# A minibinder against a DUF4258 protein

The target is a DUF4258 domain-containing protein from Pseudomonadota, possibly just one domain of it: MNMTSHARTRQSQRAVPPLIVDWLDRYGTREADGRGAEIVYFNKQSKRTLERDAGKRVVDLLGQYFDAYLVVEDEKVITVGHRYKRVRRA

The starting binder has 91 residues: NAEKILEKFKKLVQEHKFELDDLKSLLKELIKFIKKALKKKGNYSPRQKKMAKFLTEFMDKAEEEMDEFNPKDLKEVIMFAIDYFLEILNQ

In silico complex, binder last:
């Protein structure tokens, strides 16, 4: 019976952990969306700073979350999501 | 008193030379210790529970990949796991 594997997959869906939201808030790059909100996301500089502070191996182990983003409006997080469609780095 | 034990463990890992295989063994024992401490009954808030789930998943992934780690990697992972567990306790 495959219930255990399927249940684990469902439970391990890529919710954005609290640590990653905190890291986006502290290290993320912000861009205005033109409608009064900001998109907060990780770029190369964000990751370099994180590697310095938390360690490269730790950042590498959490690589699945670096397509995460926040939408912030009036200093409130409105949405937390993944950019998804990550690509292989060359 | 898990906090005192882990603070001493951090100092040992930072201050002593350990061979690669010793660091791997230490990481495995640390993971067992933290998982046991996280299972202890207590009044964990919903946020602490989410943090604990994340830490458990992080440690599981680290254990799966540890054969690829050099000593610096092992120390970084050990230090992060301890610091994050201590953060959970201080929420």
């Amino acid at each position: 019976m495959n219930m255990t594997s399927h249940a684990r997959t469902r439970q391990s869906q890529r919710a954005v952990p609290p640590l990653i939201v905190d890291w986006l808030d502290r290290y993320g790059t912000r861009e205005a969306d033109g409608r009064g909100a900001e998109i907060v996301y990780f770029n190369k500089q964000s990751k370099r700073t994180l590697e310095r502070d938390a360690g490269k191996r730790v950042v590498d182990l959490l690589g699945q979350y670096f397509d995460a983003y926040l939408v912030v409006e009036d200093e409130k997080v409105i949405t937390v999501g993944h950019r998804y469609k990550r690509v292989r780095r060359a | 008193n898990a906090e005192k034990i882990l603070e001493k463990f951090k100092k040992l890992v930072q201050e002593h030379k350990f061979e690669l295989d010793d660091l791997k063994s230490l990481l495995k024992e640390l993971i067992k210790f933290i998982k046991k401490a996280l299972k202890k009954k207590g009044n964990y808030s919903p946020r602490q529970k989410k943090m604990a789930k994340f830490l458990t998943e992080f440690m599981d992934k680290a254990e799966e990949e540890m054969d690829e780690f050099n000593p610096k990697d092992l120390k970084e992972v050990i230090m992060f796991a301890i610091d994050y567990f201590l953060e959970i306790l201080n929420q």

The site centers on a hydrophobic patch formed by target P17, L19, V58, L61 and L62, bordered by G55, K56 and R57. The binder covers it with helices 3 and 4 and the loop between them. Every structure and binding effect here is inferred by computation, not observed.

Substitutions are always in the binder. Each mutant is built on, and compared with, the best design so far, called the baseline.

## The hydrophobic patch and its rim

What does F54Y do to a helix 3 ring that rests against target P17, L19 and L62? It is predicted to diminish binding sharply, and the mutant cannot be placed reliably on the target. The added hydroxyl may be costly to bury among nonpolar side chains.

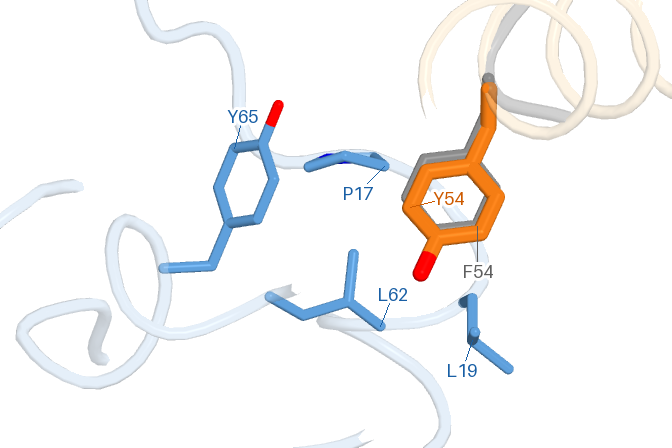
F54Y on the baseline pose near target P17, L19, L62 and Y65, with the old side chain gray, the new one orange and target residues blue. Each close-up shows one of several predicted models, with close polar atoms joined by dashes; the description keeps to bonds found in a majority of the models.

How does D73H fare, given that this helix 4 aspartate forms a salt bridge with target R57? The mutant is expected to be a much weaker binder, with an uncertain pose. Histidine is bulkier and lacks the negative charge, so it is probably a poor partner for arginine.

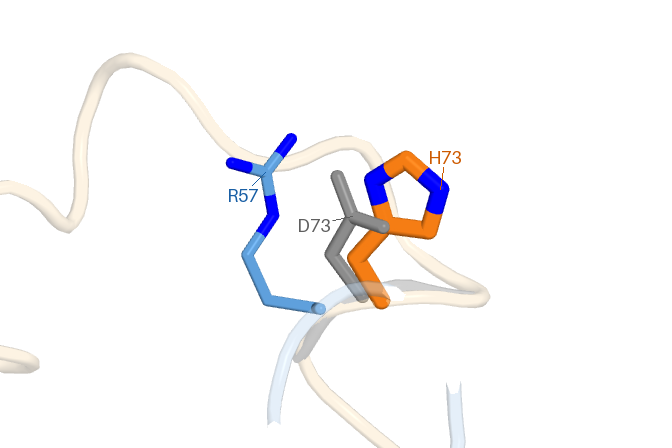
D73H on the baseline pose, beside target R57.

What happens with E57L, K61Q and D73N together? Binder E57 grazes target Y65, K61 lies against target L61 and hydrogen-bonds to its backbone, and D73 pairs with target R57. The set is predicted to be strongly deleterious, leaving no dependable pose. Asparagine keeps aspartate's shape without its charge, which may matter, but the other substitutions could also be responsible.

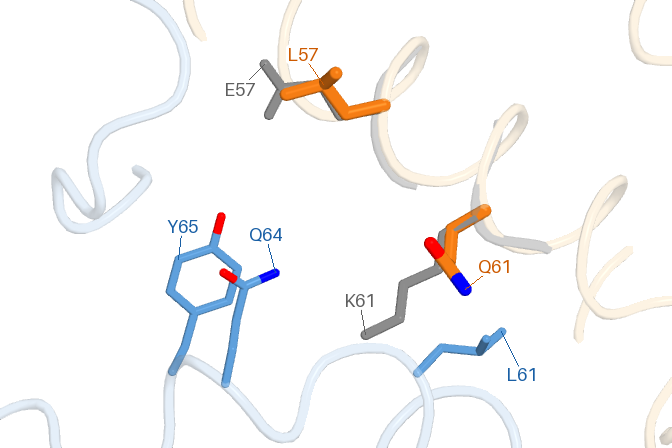
K61Q and E57L on the baseline pose, with target L61, Q64 and Y65.

And K50Q, K61M and E65R, all on helix 3? K50 brushes target P18, while K61 contacts target L61 and E65 just reaches it. This combination is expected to reduce affinity greatly, and its placement is unclear. Methionine cannot make lysine's hydrogen bond, and an arginine at 65 might repel target R57, though neither effect is isolated.

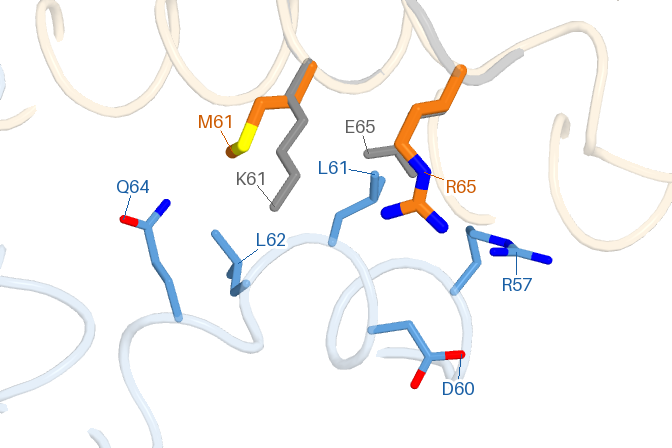
K61M and E65R on the baseline pose, near target R57, D60 and L61.

What about A62S, D73S and Y84E? A62 lightly contacts target L61, D73 bridges to target R57, and Y84 leans on target L19. A far weaker binder is expected, with no trustworthy pose. Losing the salt bridge and bringing a charge next to a leucine are both plausible causes.

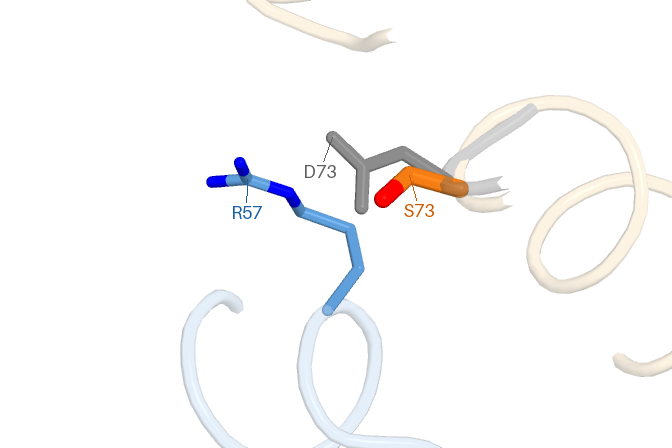
D73S on the baseline pose, beside target R57.

Does K53R matter, when this helix 3 lysine has no lasting contact with the target? It is predicted to diminish binding severely, and the mutant's position on the target becomes uncertain. The charge is unchanged, and the contacts offer no explanation.

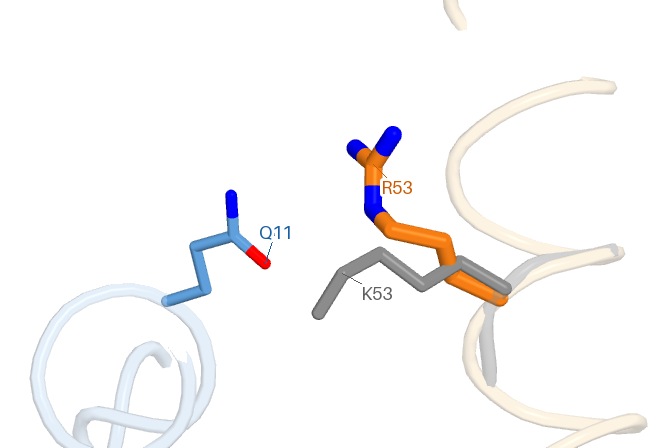
K53R on the baseline pose, near target Q11.

What follows from F58I, A62F and F69W? F58 sits against target V58, L61 and L62, A62 skims target L61, and the loop residue F69 lies on target R57 and L61. The trio is predicted to be deleterious, and no reliable pose emerges. All three positions stay hydrophobic, so altered shape is a likelier problem than polarity.

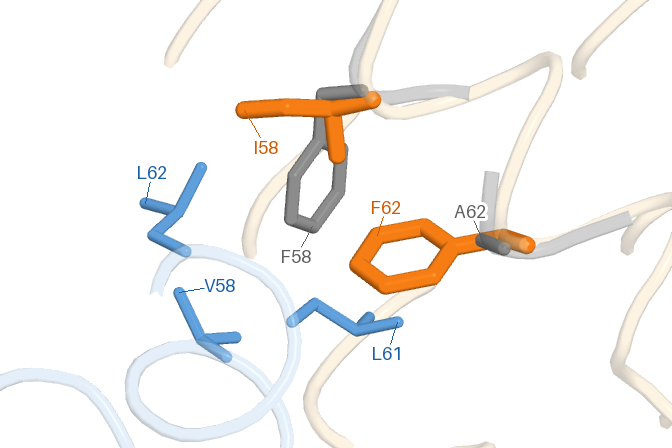
F58I and A62F on the baseline pose, with target V58, L61 and L62.

## The edge near target R8 and P18

What is the effect of E19S with K50E? Binder E19 is in a loop with no steady target contact, and K50 only brushes target P18. The pair is expected to enhance affinity, and both substitutions enter the baseline. E50 forms a salt bridge with target R8, hydrogen-bonds to S12 and rests on P18, while binder S19 stays out of contact. Reversing the charge near an arginine is the likely reason, although K50E is not tested alone.

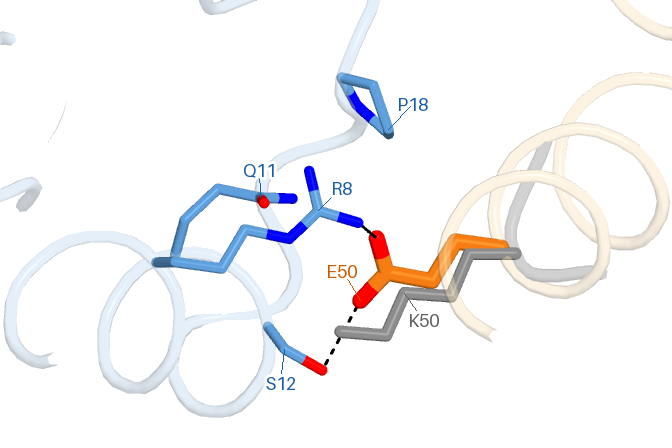
K50E with target R8, Q11, S12 and P18, the old binder laid onto the new pose.

How does the binder respond to E50M, F58L and K61M? These replace the new partner of target R8 and S12, the ring on target V58, L61 and L62, and the lysine bonded to the target L61 backbone. A large drop in affinity is expected, and the pose is doubtful. Methionines cannot reproduce those polar bonds, and leucine may cover the patch less fully, but their shares cannot be separated.

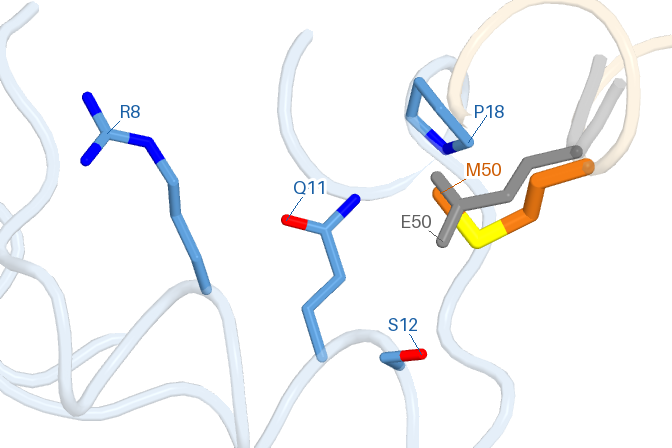
E50M with target R8, Q11, S12 and P18.

## Helix 4 and its neighbors

What does E76I do, where the glutamate lies against target G55 and hydrogen-bonds to the backbone of K56 and R57? It is predicted to be highly deleterious, with no convincing placement. A branched, nonpolar side chain probably suits these exposed backbone groups and nearby positive charges less well than an acid does.

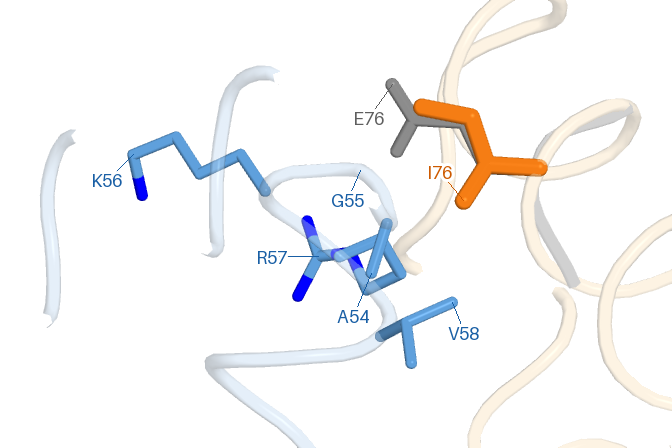
E76I on the baseline pose, with target G55, K56, R57 and V58.

Does Y84F, which removes only a hydroxyl from the ring on target L19, make a difference? The mutant is expected to be a much weaker binder. F84 still lies against target L19, so the contacts do not account for the loss.

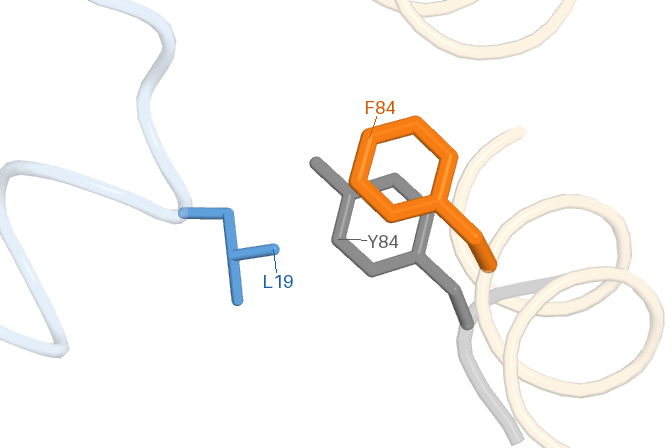
Y84F beside target L19.

What of F54M, F69Y and F80M? F54 meets target P17, L19 and L62, F69 meets R57 and L61, and F80 meets L19 and V58. Together the substitutions are predicted to diminish binding greatly, leaving the pose unresolved. Flexible methionines may fill the patch less well than flat rings, though the hydroxyl at 69 could also contribute.

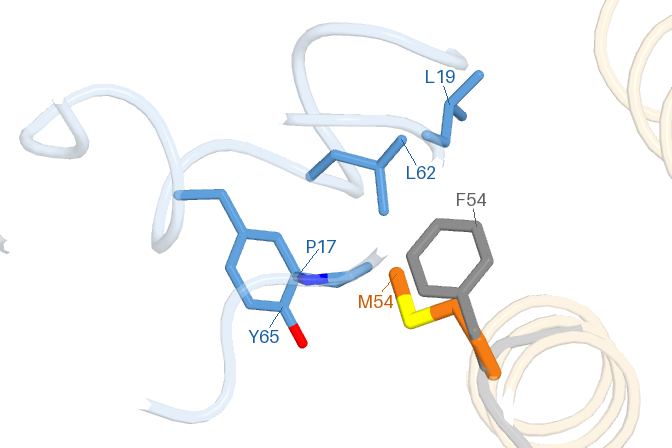
F54M on the baseline pose, with target P17, L19, L62 and Y65.

How do R47L, E76D and A81I work together? On helix 3, R47 sits close to the like charge of target R8. E76 contacts target G55 and the K56 and R57 backbone, while A81 has no steady target contact. The set is predicted to boost binding, and all three are carried forward. L47 rests on target P18, D76 keeps the G55 contact but loses the hydrogen bonds, and I81 remains out of contact. Trading repulsion for a nonpolar contact at 47 may be the gain, but no mutant isolates it. Those backbone bonds appear dispensable here, with an acid still at 76.

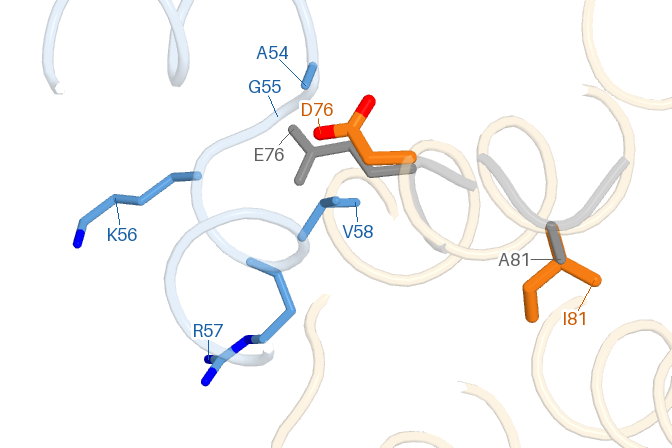
E76D and A81I, with target G55, K56, R57 and V58.

What happens with A62I and F69S, where the alanine skims target L61 and the ring lies on target R57 and L61? The pair is expected to reduce affinity. I62 now sits against target L61, and S69 hydrogen-bonds to R57, whose salt bridge shifts from binder D73 to E65. The new contacts apparently fail to make up for the lost ring and the original pairing.

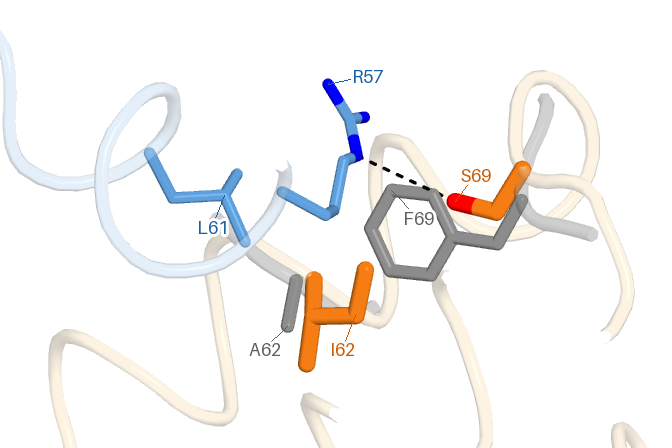
F69S and A62I, with target R57 and L61.

Does K72Q, at a helix 4 position with no steady target contact, have any effect? It is predicted to be beneficial and joins the baseline. Q72 makes no lasting contact either, so the reason is unclear. Less positive charge may ease the approach to the target's basic rim.

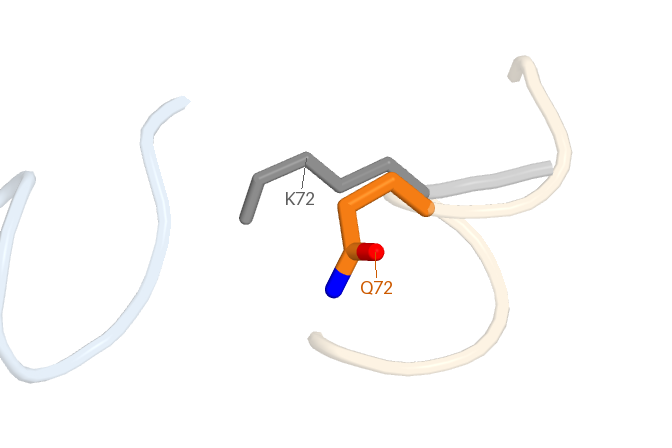
K72Q, with no target residue close enough to be drawn.

## Helix 3 and the binder's outer surface

What does K61L do on its own, given that the lysine both lies against target L61 and bonds to its backbone? A weaker binder is expected. The new leucine keeps the nonpolar contact but loses the hydrogen bond, suggesting that lysine's charged tip contributes. The earlier glutamine and methionine mutants at this position fit that reading, though they carry other substitutions.

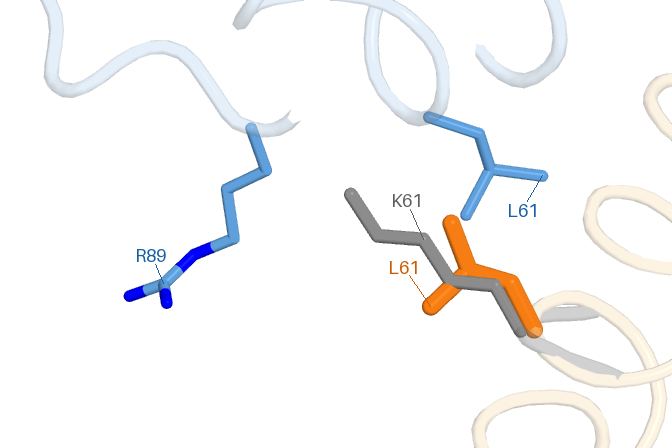
K61L with target L61 and R89.

What about K4A in helix 1 and F18L in a loop, where neither original residue steadily contacts the target? The pair is predicted to be neutral, and the baseline stays as it is. The replacements are also out of contact, which probably explains the lack of effect.

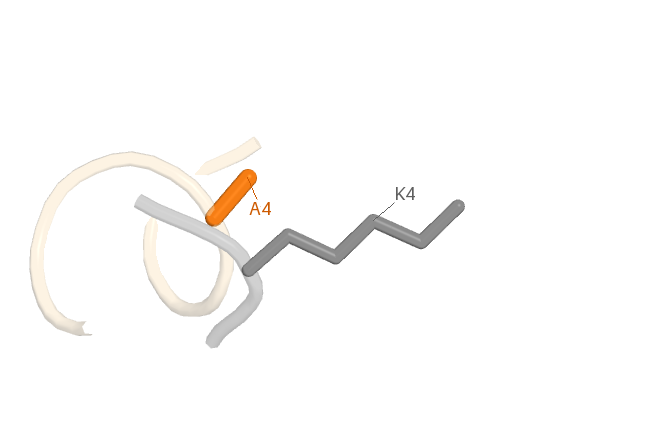
K4A, with no target residue near enough to be shown.

Do K40N in helix 2 and T56K in helix 3 matter, when neither position has a lasting target contact? Affinity is expected to stay about the same, and they are not kept. Neither new side chain engages the target, and both remain polar, which likely makes them easy to accommodate.

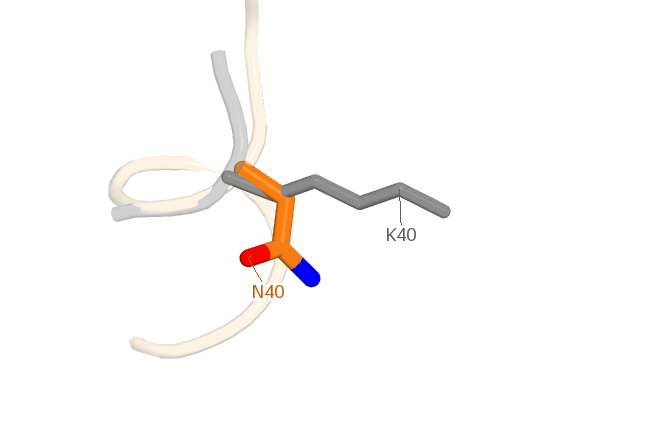
K40N, with no target residue in range to be drawn.

## The whole interface

The best design carries E19S, R47L, K50E, K72Q, E76D and A81I. It is expected to be a far stronger binder than the start, and its modelled interface is confident.

Its sequence is: NAEKILEKFKKLVQEHKFSLDDLKSLLKELIKFIKKALKKKGNYSPLQKEMAKFLTEFMDKAEEEMDEFNPQDLKDVIMFIIDYFLEILNQ

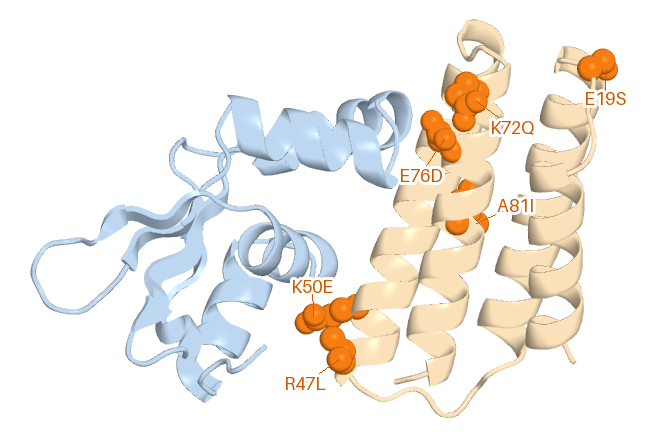
The final complex, with the target pale blue, the binder pale orange and side chains that differ from the start as orange spheres.

The predictions favor keeping aromatic rings over the hydrophobic patch: binder F54 on target P17, L19 and L62, F58 on V58, L61 and L62, F69 on R57 and L61, and F80 and Y84 on L19. Even a hydroxyl added at 54 or removed at 84 is disfavored. The evidence for 58, 69 and 80 comes only from combined substitutions.

Around the patch, they favor an aspartate at 73 to pair with target R57, an acid at 76 beside G55, and a lysine at 61 to reach the target L61 backbone. Near target R8 and P18, the preferred designs have leucine at 47 and glutamate at 50, although E50's bonds are not among the steady contacts of the final model. Glutamine is favored over lysine at 72.

The things to avoid, on these predictions, are positive charge near the target's arginines, nonpolar replacements at 61 and 76, and reshaping the central rings. Even conservative substitutions outside the steady contacts need checking, as K53R shows.